# A nanobody against D-hexose-6-phosphate mutarotase

A tyrosine stands on a loop amid largely nonpolar side chains, with arginines nearby, and marks this site on D-hexose-6-phosphate mutarotase from a Betaproteobacteria bacterium. Our binder is a 117-residue nanobody. Every structure and binding effect described here comes from computation, not measurement.

Target sequence: MNGLATIDFHGLPAIQIRAPDGACAIVTYHGAHIVSWIPAGGAEWIYLSEHSQFATAAPIRGGVPVVFPQFATYGPLPHHGILRTRVWRLVEGKVHNGRARVDFRSEDCDETRDVWPHGFGVELAVEVAGNHLEIAMQV

Starting nanobody: QVQLAESGGGLVQPGGSLRLSCSASGGTFDIFLMGWYRQAPGKQRELVASIVDPKEPITNYADSVKGRFTISRDNVEKRVYLEMNNLKPEDTAVYYCNAYSQSGQYWGQGTQVTVSS

This is the structural model for those sequences.
Amino acid sequence: MNGLATIDFHGLPAIQIRAPDGACAIVTYHGAHIVSWIPAGGAEWIYLSEHSQFATAAPIRGGVPVVFPQFATYGPLPHHGILRTRVWRLVEGKVHNGRARVDFRSEDCDETRDVWPHGFGVELAVEVAGNHLEIAMQV
Amino acid sequence: QVQLAESGGGLVQPGGSLRLSCSASGGTFDIFLMGWYRQAPGKQRELVASIVDPKEPITNYADSVKGRFTISRDNVEKRVYLEMNNLKPEDTAVYYCNAYSQSGQYWGQGTQVTVSS
């Protein structure tokens, strides 16, 4: 499990993933939100607002959020939906073939069905190596 | 709702050892991340050690405790442990158990560890 560590990021737990070549990303469990991306041999690529609240009930400003099931205010739900302010479960983390990868999952529960009365299972994979950051979402 | 209870704190001499235990109880829950934080007087709370999900545990340690502290987890008993060896006066703090599930973040009430001759 080289290259994976749970760290404290401004009071939120986050997973840091690091490929053998030094490429690195930080993803908060809160919202499965990518808050840092540094390519191998490079510098920080992600901007975060100085006004971001780092709390489990508030969205992180900047970085790469998960937007589901609603984009912006185009619907009856909160801005950008409901998943970016919820904690995601880490399903798996690994370093394989020179790449560092984590898989997250978020599922419906009583709380989500109170505001959006549908079942769902969303998986998010984040993978880094070299100058690559790869993000895959499956609904 | 999840409730966390710490035990095992106390007074110990420098170079000594302690084992902290934290048990989780409450309704249904899916805790995937547990850890230990500490707060010394006049300082901010800091992460000491963390452990994630049982398939292949991912552990992390503060640099100040690497090689001296070991975190472990018993998923059957819903417990997390912190084995603290070669304790130093700088380790004196209130130690808090922490847990995360999809329903939120949970904290214990803390247990005092005092390292003094």

Numbering runs sequentially along each chain, without an antibody scheme. Substitutions are always in the binder, and each candidate is compared with the current lead, initially the starting nanobody.

## The nonpolar contacts

Replacing Ile58 with Ser in CDR2 and Tyr100 with Thr in CDR3 is a large predicted setback. In the lead, Ile58 rests on the target's Leu4, and Tyr100 lies against its Pro13 and Val87. The candidate cannot be placed reliably. Both replacements are smaller and polar, so lost hydrophobic cover is a plausible cause.

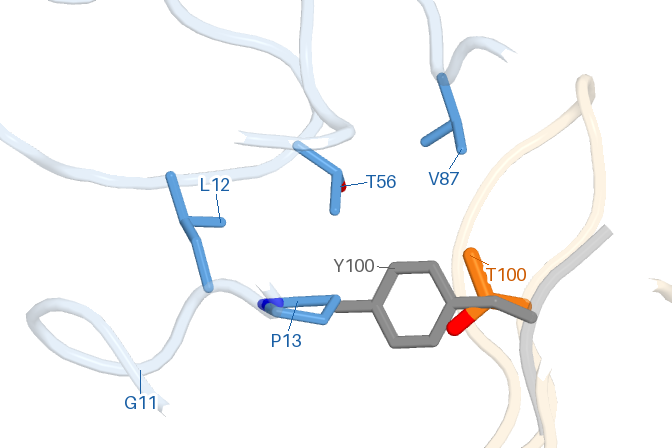
Tyr100 to Thr near the target's Pro13 and Val87, with the old side chain gray, the new one orange and target residues blue. Only one of the repeated predictions is pictured each time, with dashes for its possible hydrogen bonds; a bond that most other predictions lack is treated as absent in the text.

Next comes Phe32 to Met with Leu33 to Gly, both in CDR1, which is predicted to underperform the lead. Phe32 ordinarily touches the target's Tyr29, Val87, Trp88 and Arg89, while Leu33 meets its Thr6, Pro13 and Tyr29. No trustworthy pose emerges. Losing an aromatic ring and an entire neighbouring side chain probably hollows out this patch.

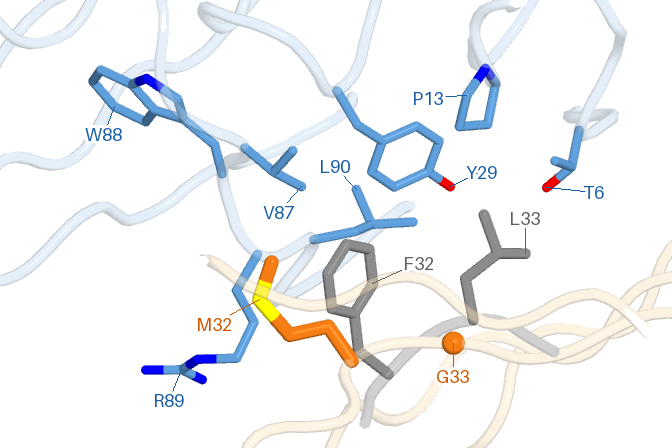
Phe32 to Met and Leu33 to Gly, around the target's Thr6, Pro13, Tyr29 and Val87.

## CDR3 and the arginine edge

Should the binder carry Gln102 to Met and Gln105 to Arg in CDR3, its predicted affinity holds steady. Position 102 trades a hydrogen bond to the backbone of the target's Glu107 for contact with Val87. Position 105 merely grazes the target, at Thr56 before and at Asp8 and Gly11 after. The binder's Pro54 also reaches the target's Leu90, but gains and losses seem to cancel.

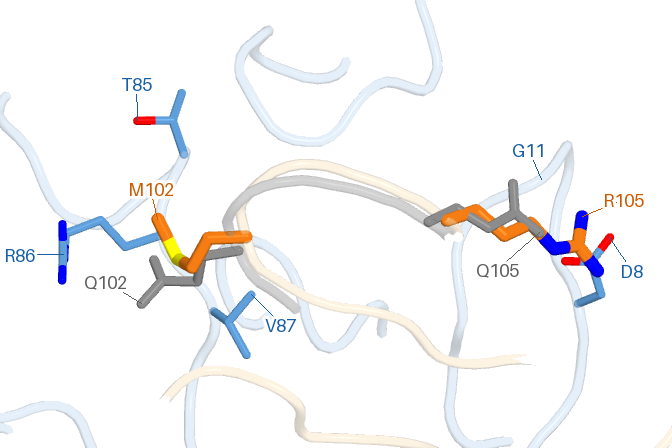
Gln102 to Met and Gln105 to Arg near the target's Asp8, Gly11 and Val87, with the old binder laid onto the new pose.

For Ser101 to Asp with Gln102 to Asn, also in CDR3, the prediction is a neutral change. Either residue at 101 only brushes the target's Val87. Asn102 gives up the bond to the target's Glu107 and makes a backbone hydrogen bond with Arg86, apparently an even exchange.

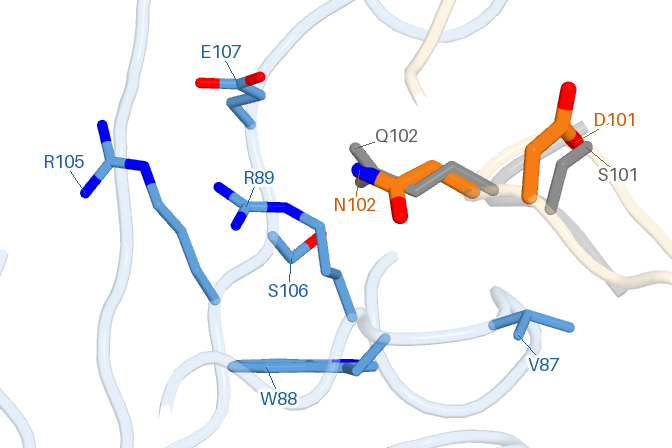
Ser101 to Asp and Gln102 to Asn, near the target's Val87, Arg89 and Glu107.

A candidate pairing Ser101 to Asp with Gln102 to Met is expected to match the lead. Both side chains skim the target's Val87, and Met102 also skims Arg86. The binder's Pro54 gains the target's Val91, while framework Asn60 loses its packing against Thr6. The original bond to Glu107 looks dispensable.

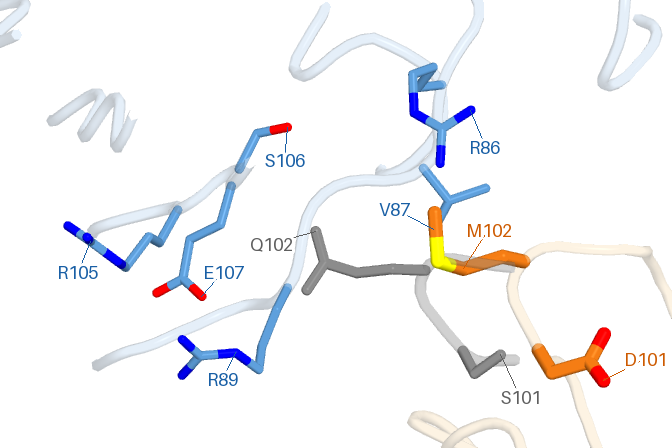
Ser101 to Asp and Gln102 to Met, near the target's Arg86, Val87 and Glu107.

With Asp53 to Glu in CDR2 and Gln102 to Glu, predicted affinity rises, and this becomes the current lead. Glu102 leaves the target's Glu107 for a salt bridge with Arg89 and a backbone hydrogen bond to Arg86. Position 53 has no stable contact before or after. The binder's Pro54 now lies along the target's Leu90, Val91 and Glu92, though Asn60 loses packing against Thr6. An acid suits this basic edge, but neither substitution can be credited alone.

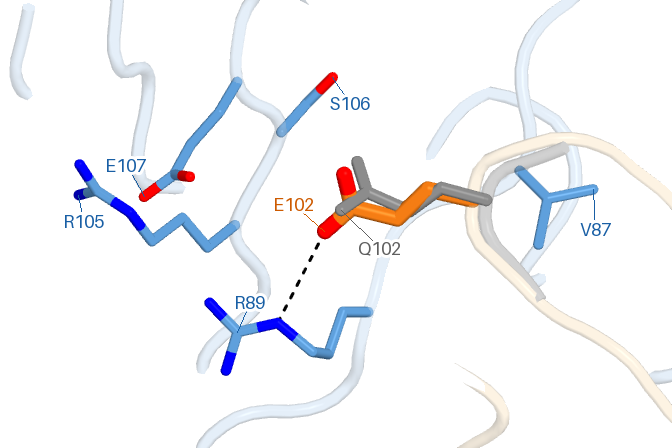
Gln102 to Glu, near the target's Val87, Arg89 and Glu107.

## The face over Thr6 and Leu90

Leu33 to Met, together with Ser50 to Ile in CDR2, is a predicted setback. Met33 keeps the target's Pro13 and Tyr29 but loses Thr6, which Ile50 touches as serine did. The binder's Val52 and Asn60 gain contacts, while its Leu47 loses the target's Ile7 and its Pro54 loses Val91 and Glu92. Extra bulk beside Thr6 may unsettle the fit.

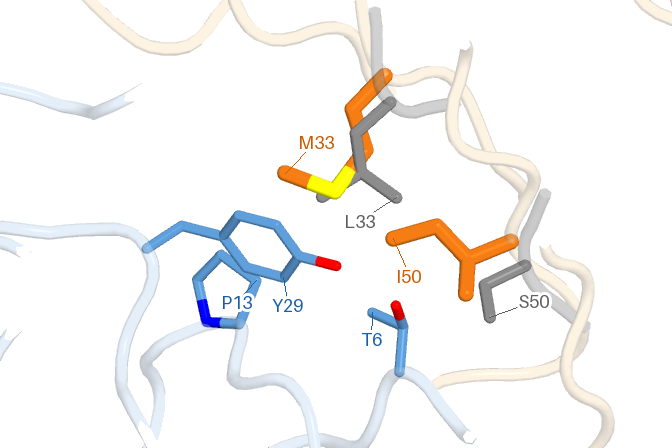
Leu33 to Met and Ser50 to Ile, beside the target's Thr6, Pro13 and Tyr29.

The candidate carrying Lys55 to Met and Ile58 to Leu in CDR2 is predicted to fall far short of the lead. Lys55 only grazes the target's Val91 and Glu92, whereas Ile58 sits against its Leu4. The new complex has no dependable geometry. Leucine is as greasy as isoleucine, so its different branching may matter, though the lost charge could too.

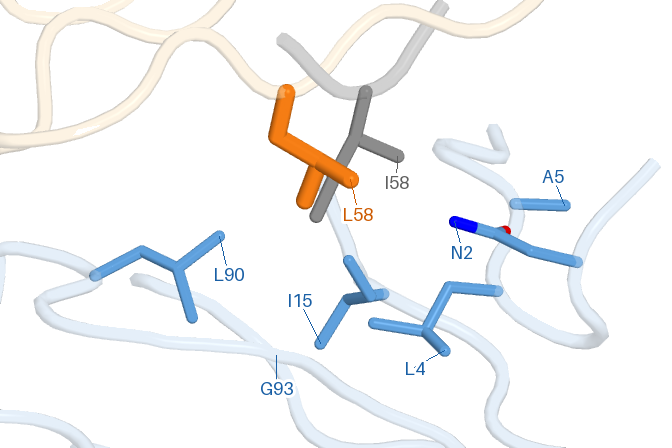
Ile58 to Leu, near the target's Leu4, Ala5 and Ile15.

If we change Val52 to Thr in CDR2 and return Glu102 to Gln, predicted affinity rises sharply, giving a new lead that retains Glu53. Thr52 touches the target's Leu90 as valine did, while Gln102 gives up the bonds to Arg86 and Arg89 and settles against Val87.

The pose shifts. The binder's Ser50 now hydrogen-bonds to the target's Thr6, and Ile58 spreads onto Ala5 and Thr6. In exchange, the binder's Phe32, Leu33 and Leu47 lose the target's Trp88, Tyr29 and Ile7, respectively. Threonine keeps valine's shape while adding a hydroxyl, which may favor this seating, but its effect is not isolated.

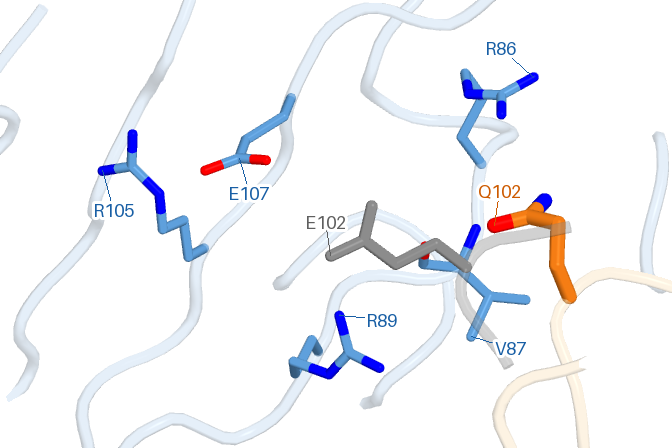
Glu102 to Gln, near the target's Arg86, Val87 and Arg89.

Ser50 to Asn with Gln102 to Glu comes out neutral in the prediction, so the lead stands. Asn50 preserves the hydrogen bond to the target's Thr6. Glu102 keeps the contact with Val87, adding a hydrogen bond to its backbone and a salt bridge with Arg86. Such polar bonds may barely repay the cost of shedding water.

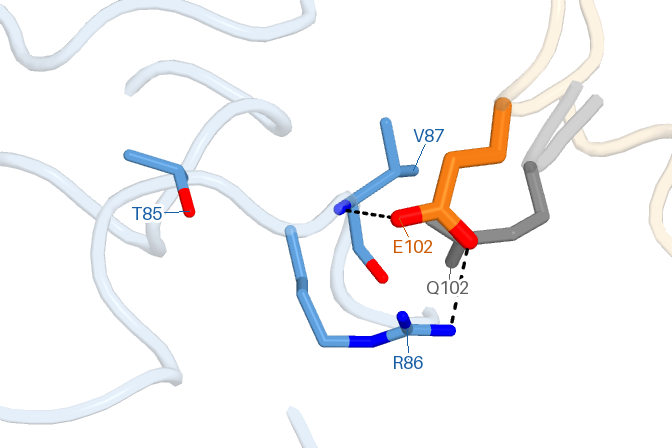
Gln102 to Glu, beside the target's Thr85, Arg86 and Val87.

Here is Ile58 to Thr with Gln102 to Trp, expected to bind far more weakly than the lead. Ile58 by now covers the target's Leu4, Ala5, Thr6 and Ile15, and Gln102 rests on Val87. No convincing pose survives. Threonine may be too small and polar for the former patch, or tryptophan too bulky for the latter.

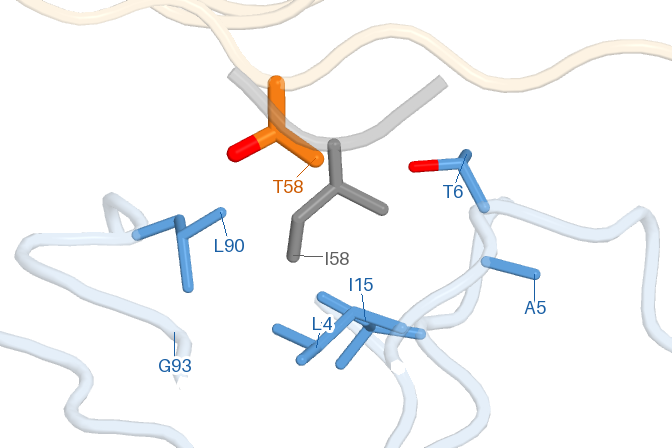
Ile58 to Thr, near the target's Leu4, Ala5, Thr6 and Ile15.

## Arg89 and the neighbouring strands

Give the binder Asp30 to Glu in CDR1 and Gln102 to Asn, and its predicted affinity drops steeply. In the lead, Asp30 lies against the target's Arg89 and forms a salt bridge with it, while Gln102 touches Val87. The candidate's placement is uncertain. Asn102 was tolerated in an earlier background, so the longer acid may be at fault, although the pose has since changed.

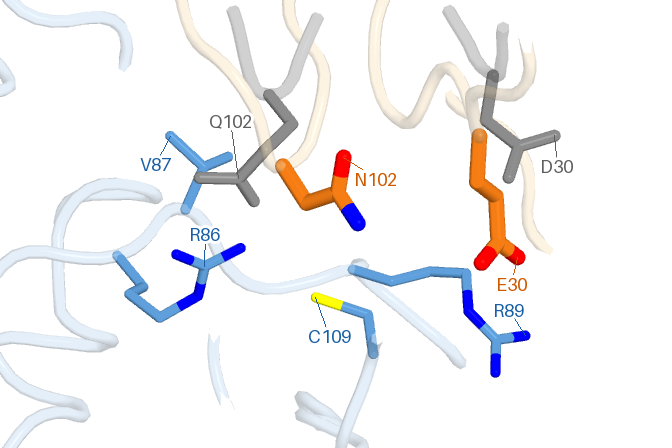
Asp30 to Glu and Gln102 to Asn, near the target's Arg86, Val87 and Arg89.

Thr52 to Val with Gln102 to Gly amounts to a large computed setback. Val52 keeps the target's Leu90 and adds Tyr29, and Gly102 swaps side-chain contact for backbone hydrogen bonds with Arg86 and Val87. The binder's Phe32 trades the target's Tyr29 for Trp88, Leu33 trades Thr6 for Tyr29, and Ser50 loses its bond to Thr6. This resembles a retreat toward the earlier seating, consistent with a role for Thr52.

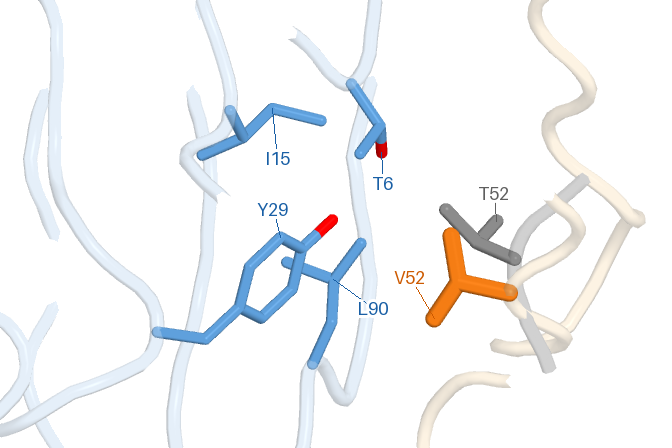
Thr52 to Val, among the target's Thr6, Ile15, Tyr29 and Leu90.

Carrying Pro54 to Tyr and Ile58 to Leu in CDR2, the binder is modelled as far weaker than the lead. Proline touches the target's Leu90, whereas tyrosine extends to Val91 and Glu92 and hydrogen-bonds to the Gly93 backbone. Leu58, however, keeps only the target's Leu4 and Thr6. The pose moves, parting the binder's Leu33 and Ser50 from Thr6, and Thr52 from Leu90. Gains at the rim apparently cannot replace these contacts.

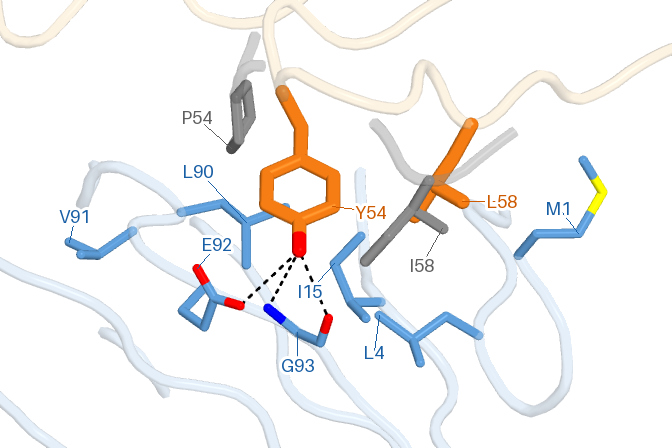
Pro54 to Tyr and Ile58 to Leu, near the target's Leu4, Ile15, Leu90 and Gly93.

Should Phe32 change to Trp and Thr52 to Leu, affinity is expected to fall heavily. The lead fits Phe32 against the target's Tyr29, Val87 and Arg89, and Thr52 against Leu90. Both replacements are larger and no reliable pose is found, which suggests crowding.

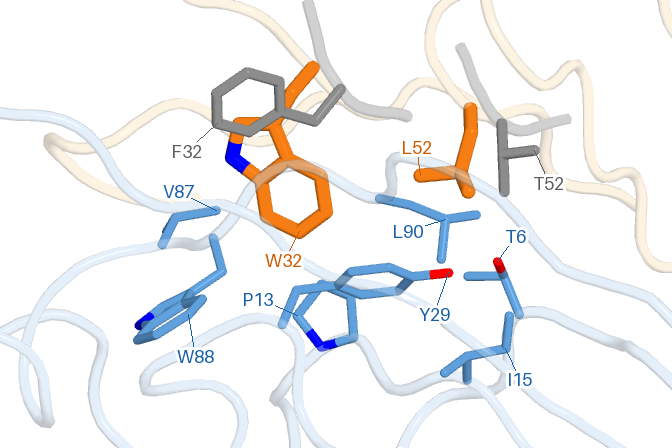
Phe32 to Trp and Thr52 to Leu, around the target's Tyr29, Val87 and Leu90.

The verdict on Thr52 to Lys with Thr59 to Asp, both in CDR2, is a large predicted loss. Thr52 meets the target's Leu90, while Thr59 only skims its Leu4, Ala5 and Thr6. The candidate finds no clear placement, perhaps because both charges face largely nonpolar surface.

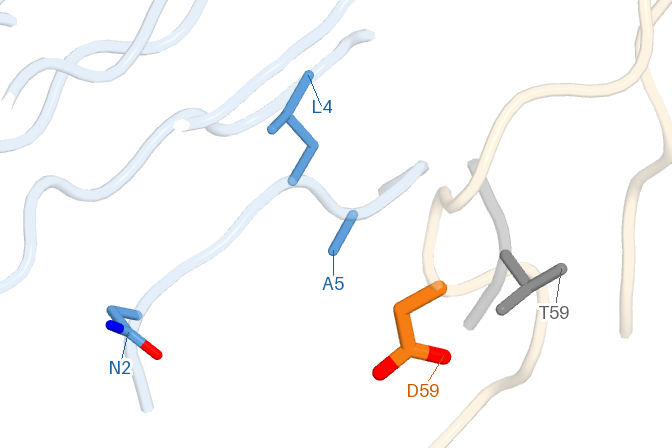
Thr59 to Asp, near the target's Asn2, Leu4 and Ala5.

The binder with Ser50 to Asn and Glu53 to Gly is predicted to trail the lead badly. Asn50 still hydrogen-bonds to the target's Thr6, now at its backbone. Glu53 forms a salt bridge with the target's Arg89 in the lead, which glycine cannot do. The binder's Pro54 also loses the target's Leu90, and Ile58 loses Thr6 and Ile15. Since Asn50 was tolerated earlier, suspicion falls on Gly53, through lost charge or a looser loop.

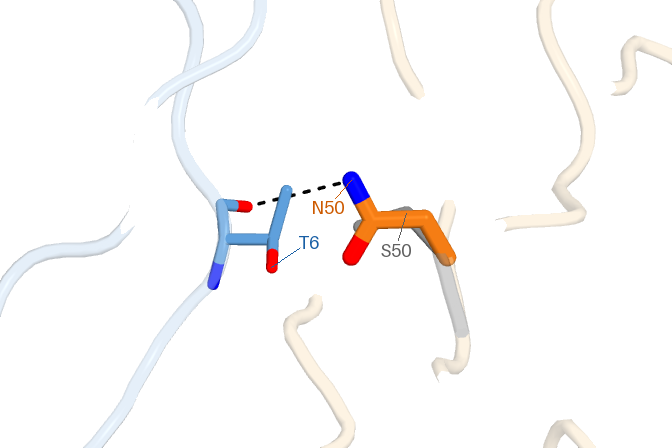
Ser50 to Asn, beside the target's Thr6.

With Thr52 to Val and Glu53 to Met, predicted affinity falls a long way. Val52 keeps the target's Leu90, but Met53 loses the bridge to Arg89 and finds no steady partner. The pose shifts, pulling the binder's Leu33 off the target's Thr6 and Ile58 off Ala5 and Thr6, though Asn60 gains Ala5. Either substitution could be responsible.

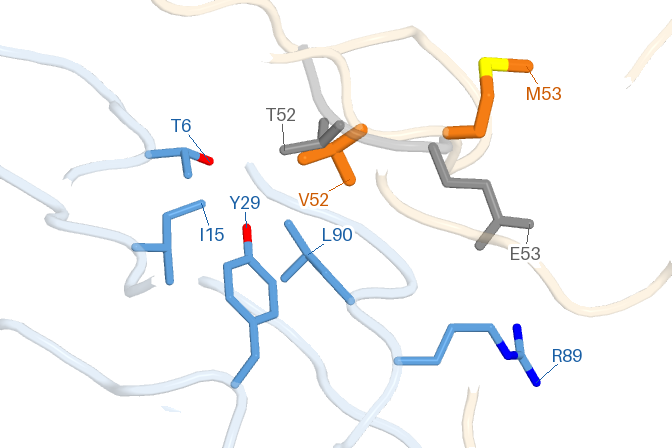
Thr52 to Val and Glu53 to Met, near the target's Thr6, Arg89 and Leu90.

## The whole interface

The best design differs from the start only by Val52 to Thr and Asp53 to Glu. Its predicted binding is far better, with moderate confidence in the modelled interface.

Final nanobody: QVQLAESGGGLVQPGGSLRLSCSASGGTFDIFLMGWYRQAPGKQRELVASITEPKEPITNYADSVKGRFTISRDNVEKRVYLEMNNLKPEDTAVYYCNAYSQSGQYWGQGTQVTVSS

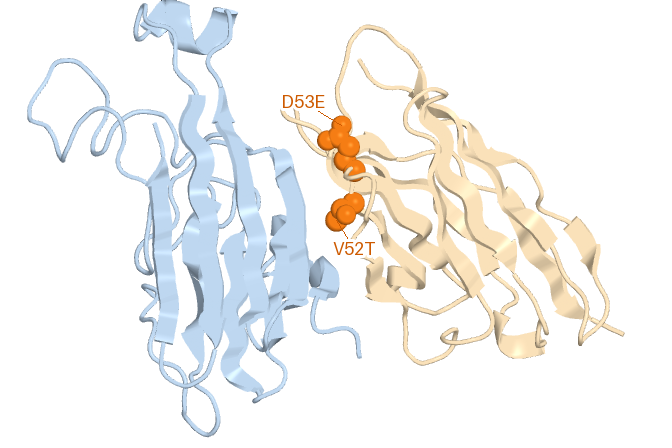
The whole final complex, with the target pale blue, the binder pale orange and side chains that differ from the start as orange spheres.

The predictions favor closely fitted hydrophobic side chains: the binder's Phe32, Leu33 and Tyr100 over the target's Pro13, Tyr29 and Val87, and Ile58 over Leu4, Ala5, Thr6 and Ile15. They favor polar residues at binder positions 50 and 60 to hydrogen-bond with the target's Thr6, compact Thr52 and Pro54 against its Leu90, and the acids Asp30 and Glu53 at its Arg89. Binder position 102 is more forgiving, with Gln and Glu both appearing in leads.

The changes to avoid are shrinking or reshaping the hydrophobic anchors, adding bulk or charge at 52, and disturbing the acids facing Arg89. Because the substitutions came in pairs, each of these preferences remains an inference.